Scientist: The target is a transcriptional regulator from Burkholderiaceae, possibly just one domain: MDHFAPIEKACVKAGGLSALARTLGVAPSTVHQWLTLDRPVPPRRCSAIERATDGEVSRKDLRPNDWAQYWPELDSARSPASPDDTQPPAGAPDNKESV

The starting design is an 86-residue minibinder: SMADQMERDFRQFLREFAAFVEEIDRSGAEEDPEVRRRYRRRYKYWISRFTAALRAIAARGLEERFAPLAREVYRLVDRVIRRLPN

Predicted complex (target, then binder):
């Protein structure tokens, strides 16, 4: 039986399965069911786990197949910072242009 | 009764798991990643047995009767997790 790695990591960071359960205000059996994938982590618990682990276990990690349904704002991660060392390679013609 | 036999079996499981945790404590696992990896593999087998026992308890509506014993197992689980960090 393979454990769900994000929850395994969260348990390690919290100092135990029961320790994570106490931090989240759930029964140890609830964390156990998440660990063995008997039940999915509910979306609202994903945010709590992310906070409890200081972001080391993210909402995307906890729901890798459907996180974009619940947190579409995270999908904007495909917007990297502008790449120029501070400007684009093809310098914007417009800003050069006025005269 | 069935519930009494299940309880005797669960108490035996708890004793065996406690002995496994004591074995980890004496093993020097904190100093050797390969020893930790081997114990983590064995630990997952113990958790699989515990999961199966909890499912059987739930299928029979015996959760409340077994809650104190399950808490003892979870205490041991926490000790394993602390002794076998990644």
């Amino acid at each position: 039986m393979d454990h769900f790695a994000p929850i395994e990591k969260a348990c390690v960071k919290a100092g135990g399965l029961s320790a994570l359960a106490r931090t989240l205000g759930v029964a140890p059996s609830t964390v156990h069911q998440w660990l063995t994938l008997d039940r999915p982590v509910p979306p609202r618990r994903c945010s709590a786990i992310e906070r409890a682990t200081d972001g080391e276990v993210s909402r995307k990690d906890l729901r890798p197949n459907d996180w974009a349904q619940y947190w579409p704002e995270l999908d904007s991660a495909r917007s990297p910072a502008s790449p120029d060392d501070t400007q684009p390679p093809a310098g914007a013609p417009d800003n050069k242009e006025s005269v | 009764s069935m519930a009494d036999q299940m309880e005797r079996d669960f108490r035996q499981f708890l004793r065996e798991f406690a002995a496994f945790v004591e074995e980890i404590d004496r093993s020097g696992a904190e100093e050797d990643p390969e020893v930790r990896r081997r114990y983590r593999r064995r630990y997952k087998y113990w958790i699989s047995r515990f999961t199966a026992a909890l499912r059987a308890i739930a299928a029979r509506g015996l959760e409340e009767r077994f809650a104190p014993l399950a808490r003892e197992v979870y205490r041991l689980v926490d000790r394993v997790i602390r002794r076998l960090p990644n």

How does it sit?

Colleague: All structures and binding outcomes here are computed, not measured. On binder helix 2, K44 and R55 form salt bridges with target E8 and D38, I47 rests against target H3, and F50 and T51 meet target H32. Helix 3 presents Y74, D78, I81 and R82 to the surface around target L17.

Scientist: With that as the baseline, what do the mutations K44G and I81R do?

Colleague: K44 pairs with target E8, and I81 covers target C11, V12, G16 and L17. Predicted affinity falls sharply, with no reliable pose. Glycine gives up a salt bridge, and arginine may fit the largely nonpolar patch poorly.

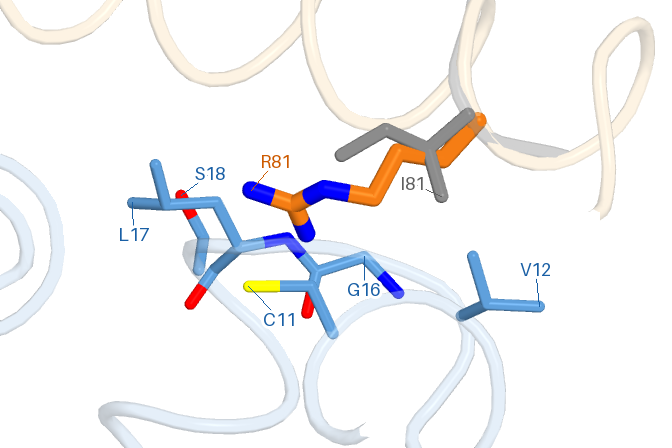
I81R overlaid on the earlier pose near target C11, V12 and L17, with the old side chain gray, the new orange and target residues blue. These views use one predicted model apiece and draw its polar contacts as dashes; the discussion ignores those that don't recur across predictions.

Scientist: And L54R with Y74R?

Colleague: L54 grazes target H32; Y74 lies against target L17, P28 and H32, hydrogen-bonding to the histidine. The pair is computed to be strongly unfavorable. No dependable pose emerges, perhaps because two charges replace packing side chains.

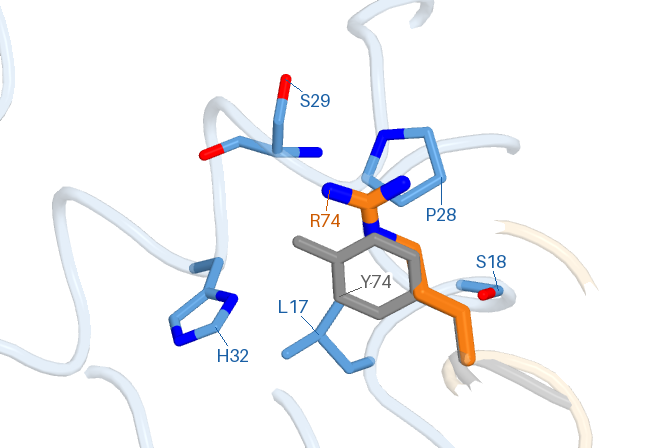
Y74R overlaid on the earlier pose near target L17, P28 and H32.

Scientist: What about I47K and D78R?

Colleague: I47 touches target H3, and D78 hydrogen-bonds to the backbone of target L17, S18 and A19. This variant is predicted to bind far more weakly, its placement uncertain. Aspartate can accept bonds from backbone amides, a role arginine probably cannot fill.

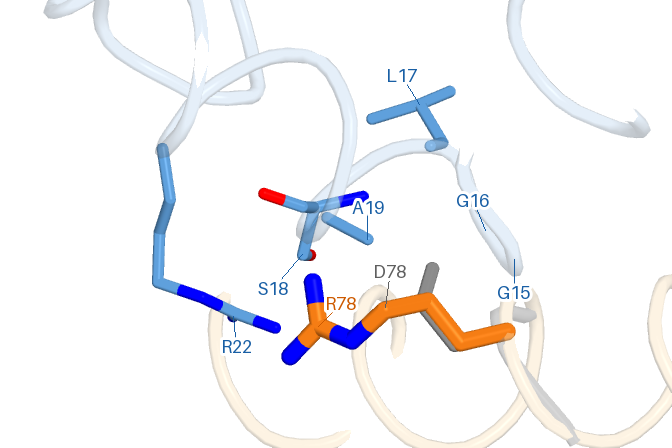
D78R overlaid on the earlier pose near target L17, S18 and A19.

Scientist: Suppose the mutations are I81E and R82A?

Colleague: I81 sits on the patch around target V12, and R82 bonds to the backbone of target G15. Predicted affinity falls steeply, leaving no trustworthy pose. Burying a carboxylate or losing that bond could be responsible.

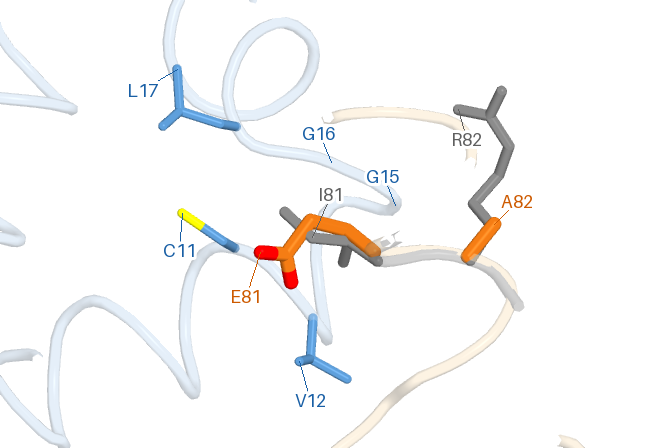
I81E and R82A overlaid on the earlier pose near target V12, G15 and L17.

Scientist: How does T51I with Y74H fare?

Colleague: Both original residues hydrogen-bond to target H32. The trial is computed to be highly unfavorable, with the pose unresolved. Isoleucine has no hydroxyl, and histidine may cover less surface than tyrosine.

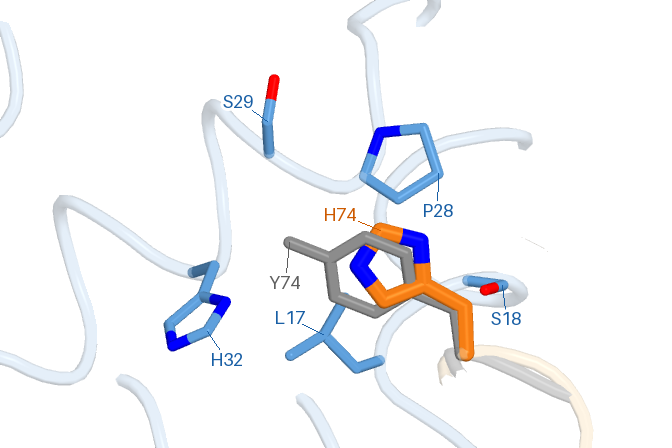
Y74H overlaid on the earlier pose near target L17, P28 and H32.

Scientist: And K44E alongside D78R?

Colleague: K44 pairs with target E8, while D78 holds the backbone around target S18. The design is predicted to bind much more weakly and has no clear pose. Either charge reversal could spoil a polar match.

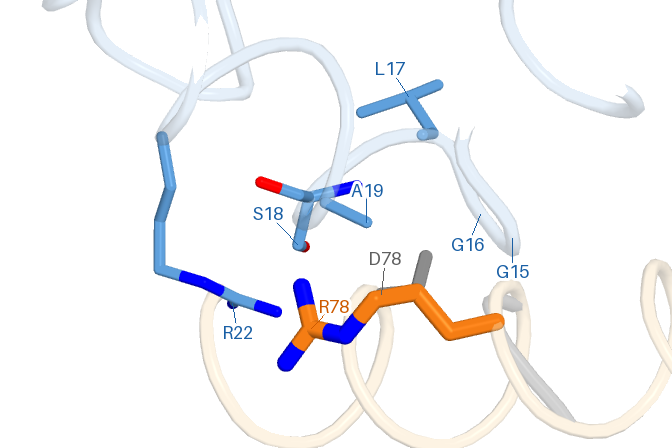
D78R overlaid on the earlier pose beside target G16, L17 and S18.

Scientist: What happens with K44R and T51M?

Colleague: K44 engages target E8, and T51 bonds to target H32. Predicted affinity falls a long way, and placement is unreliable. Arginine keeps the charge, so methionine's bulk and missing hydroxyl are plausible causes, though not isolated.

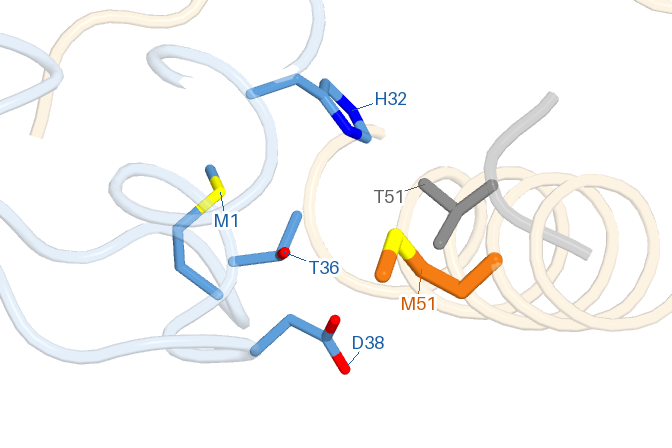
T51M near target H32, T36 and D38.

Scientist: What about R55Y with V77Y?

Colleague: R55 pairs with target D38, and V77 just brushes target L17. Together the mutations are computed to be very unfavorable, without a convincing pose. Tyrosine cannot form the salt bridge, and at 77 it may crowd the interface.

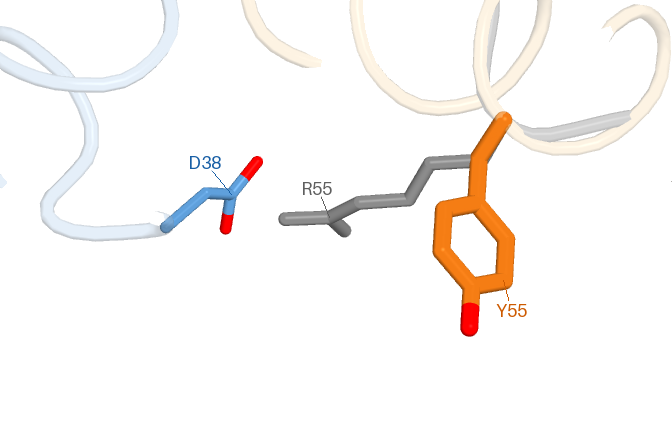
R55Y overlaid on the earlier pose near target D38.

Scientist: And R55F with I81V?

Colleague: R55 meets target D38, and I81 the patch around target V12. Predicted affinity falls heavily, with no settled pose. The lost charge, the shorter nonpolar side chain or both may matter.

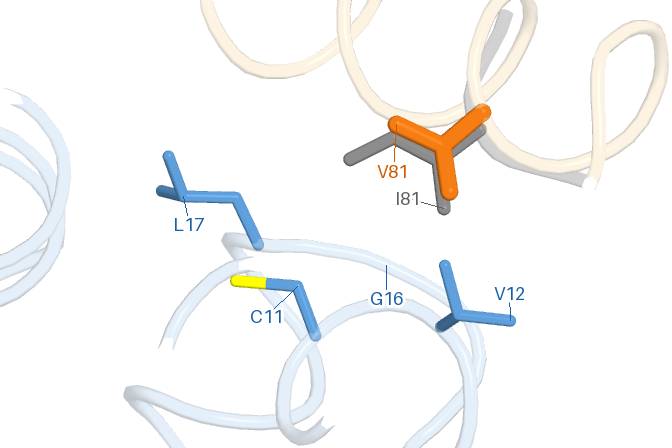
I81V near target C11, V12 and L17.

Scientist: Still from the starting design, what do K44R and N86Q give?

Colleague: K44 pairs with target E8, while N86, in the binder's terminal loop, has no steady contact. This variant is predicted to bind far more tightly and becomes the baseline. R44 now rests on target M1. Q86 lies against target E8, hydrogen-bonding to it and to the backbone of target H3. Glutamine's extra reach may help, but the mutations come together.

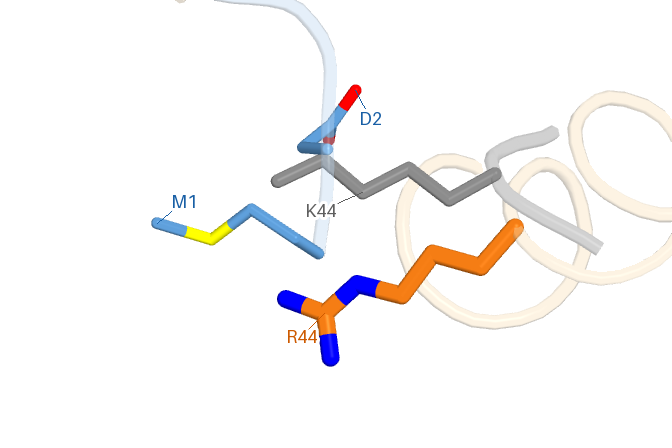
K44R near target M1 and D2, with the old binder overlaid on the new pose.

Scientist: From there, R44K and I47S?

Colleague: R44 touches target M1, and I47 now contacts target D2, H3 and T36. Predicted affinity rises, and both mutations carry forward. K44 leans on target D2, S47 only skims target H3 and T36, and binder E63 gains contact with target V99. A small polar residue may suit these fairly polar surroundings, and arginine at 44 appears dispensable.

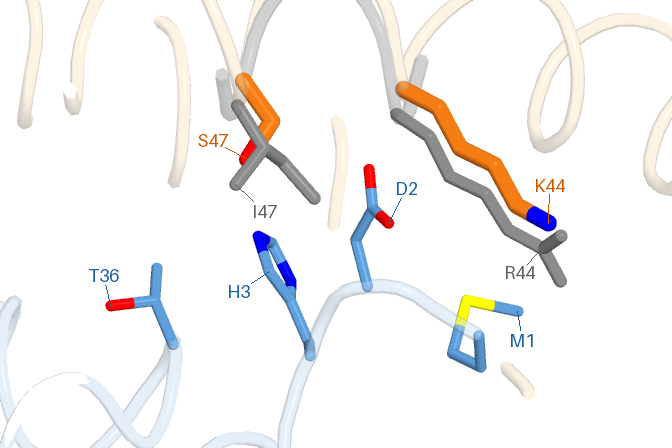
I47S and R44K near target M1, D2, H3 and T36.

Scientist: How about F50L with Y74R?

Colleague: F50 lies against target H32. Y74 covers target L17, P28 and H32 and now bonds to the backbone of target V99. The pair is computed to be strongly unfavorable, with no credible pose. Removing two aromatic rings from around the histidine may be the cost.

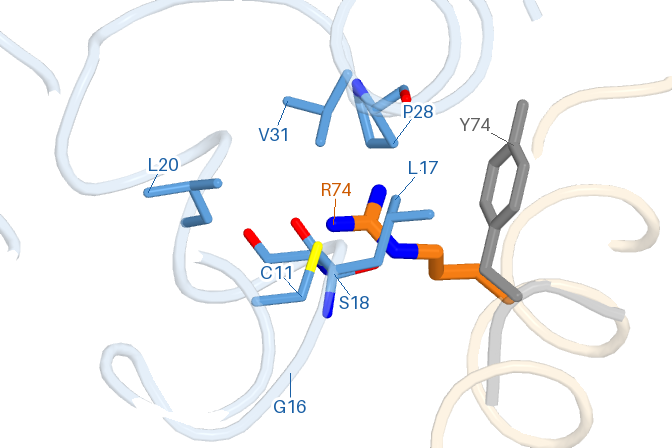
Y74R overlaid on the earlier pose near target L17, S18 and P28.

Scientist: And K44A with Q86K?

Colleague: K44 contacts target D2, and Q86 bonds to target E8. The design is predicted to bind much more weakly. A44 has no steady partner, and K86 scarcely reaches target A5 and E8. Binder Y43 picks up target M1, but E63 and Y74 lose target V99. A complementary charge apparently does not guarantee glutamine's fit, though either mutation could drive the loss.

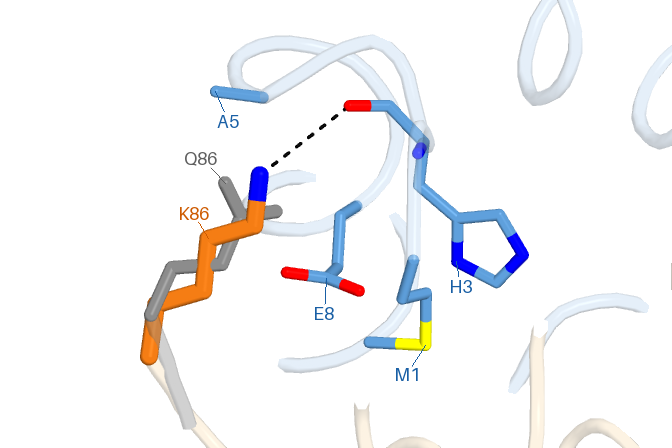
Q86K near target A5 and E8.

Scientist: What do I57V and Y74N do?

Colleague: I57 has no steady target contact, whereas Y74 spans target L17, P28 and H32. Predicted affinity falls sharply. N74 keeps the first two contacts and bonds to target S29, but misses H32; binder L54 also shifts from target H32 to S29. Lost packing on the histidine seems likeliest, although I57V could act indirectly.

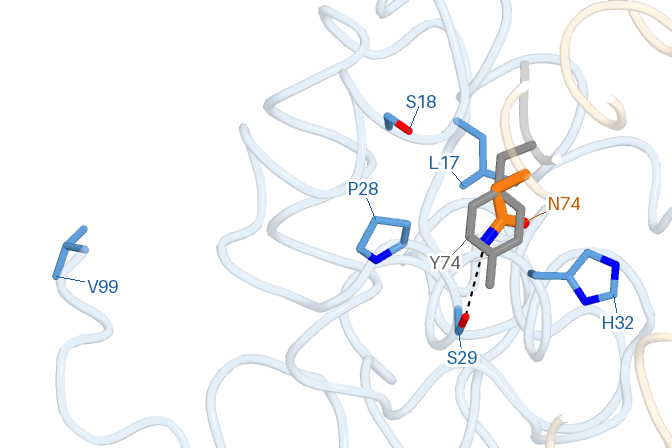
Y74N near target L17, P28, S29 and H32.

Scientist: What about R71E and V77I?

Colleague: R71 has no steady partner, and V77 grazes target H3 and L35. The trial is computed to be favorable and becomes the baseline. E71 hydrogen-bonds to target S18, and I77 adds a light touch on target H32. These may outweigh the loss of binder R40's salt bridge to target E8 and of the E63 and Y74 contacts with target V99.

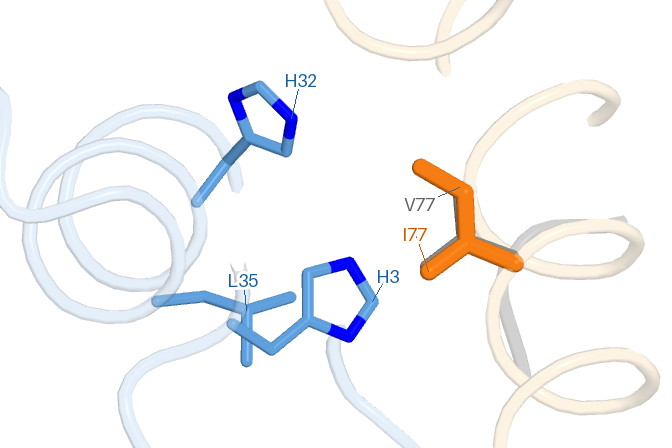
V77I near target H3, H32 and L35.

Scientist: And E71K with Y74V?

Colleague: E71 bonds to target S18, and Y74 covers target L17, P28 and H32. This variant is predicted to bind far more weakly. K71 merely brushes target P28, and both V74 and binder L54 lose target H32. Binder T51, L54 and D78 gain contacts with target D38, S29 and L17 respectively, apparently too little to replace the ring and the hydrogen bond.

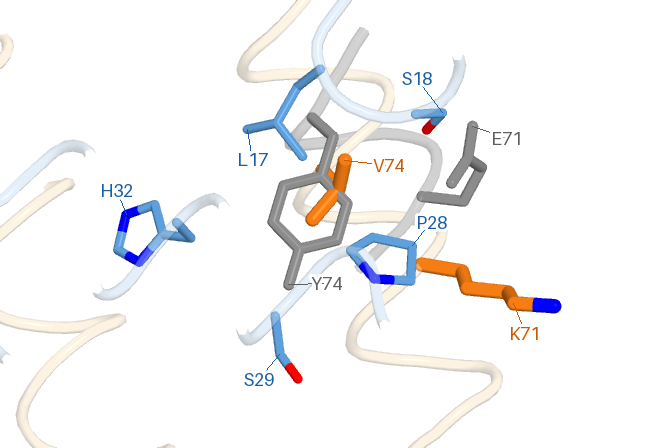
Y74V and E71K near target L17, S18, P28 and H32.

Scientist: How do R55K and Y74T fare?

Colleague: R55 pairs with target D38, and Y74 spans target L17, P28 and H32. Predicted affinity falls steeply. K55 keeps the salt bridge. T74 bonds to target S18, while binder E71 loses that bond, and neither T74 nor binder L54 holds target H32. That suggests the missing ring matters more.

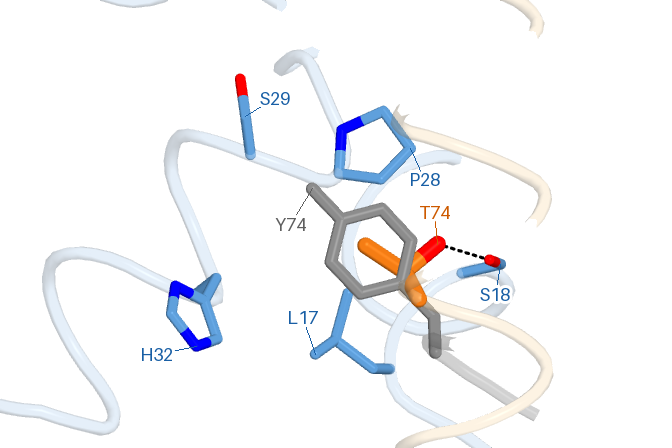
Y74T near target L17, S18, P28 and H32.

Scientist: Which design comes out best overall?

Colleague: The one carrying I47S, R71E, V77I and N86Q, with lysine back at 44. It has a confidently modelled interface and is predicted to bind far more tightly than the start: SMADQMERDFRQFLREFAAFVEEIDRSGAEEDPEVRRRYRRRYKYWSSRFTAALRAIAARGLEERFAPLAEEVYRLIDRVIRRLPQ

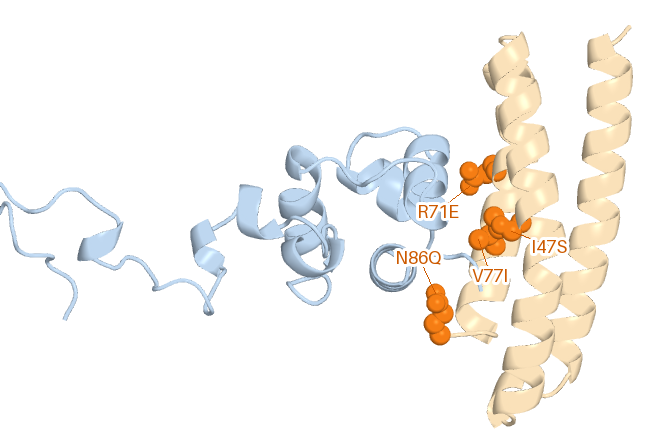
The final complex, with the target pale blue, the binder pale orange and side chains that differ from the start as orange spheres.

Scientist: So what does this target want from a binder?

Colleague: Mutations come in pairs, so individual roles are inferences. The predictions favor tyrosine at binder position 74 across target L17, P28 and H32, with aromatic F50 and nonpolar L54 also against that histidine. They favor acidic residues at 71 and 78, for target S18 and the L17 backbone, and a positive charge at 55 for target D38.

Near the target's N-terminus, they favor glutamine at 86 bonding to target H3 and E8, and isoleucine at 81, which now rests on those same residues. Binder R40, Y43 and K44 cover target M1 to H3, with small S47 and nonpolar I77 at the margins.

The predictions argue against shrinking or charging Y74, reversing the charge at 71 or 78, putting a charge at 81, and replacing R55 with an aromatic residue.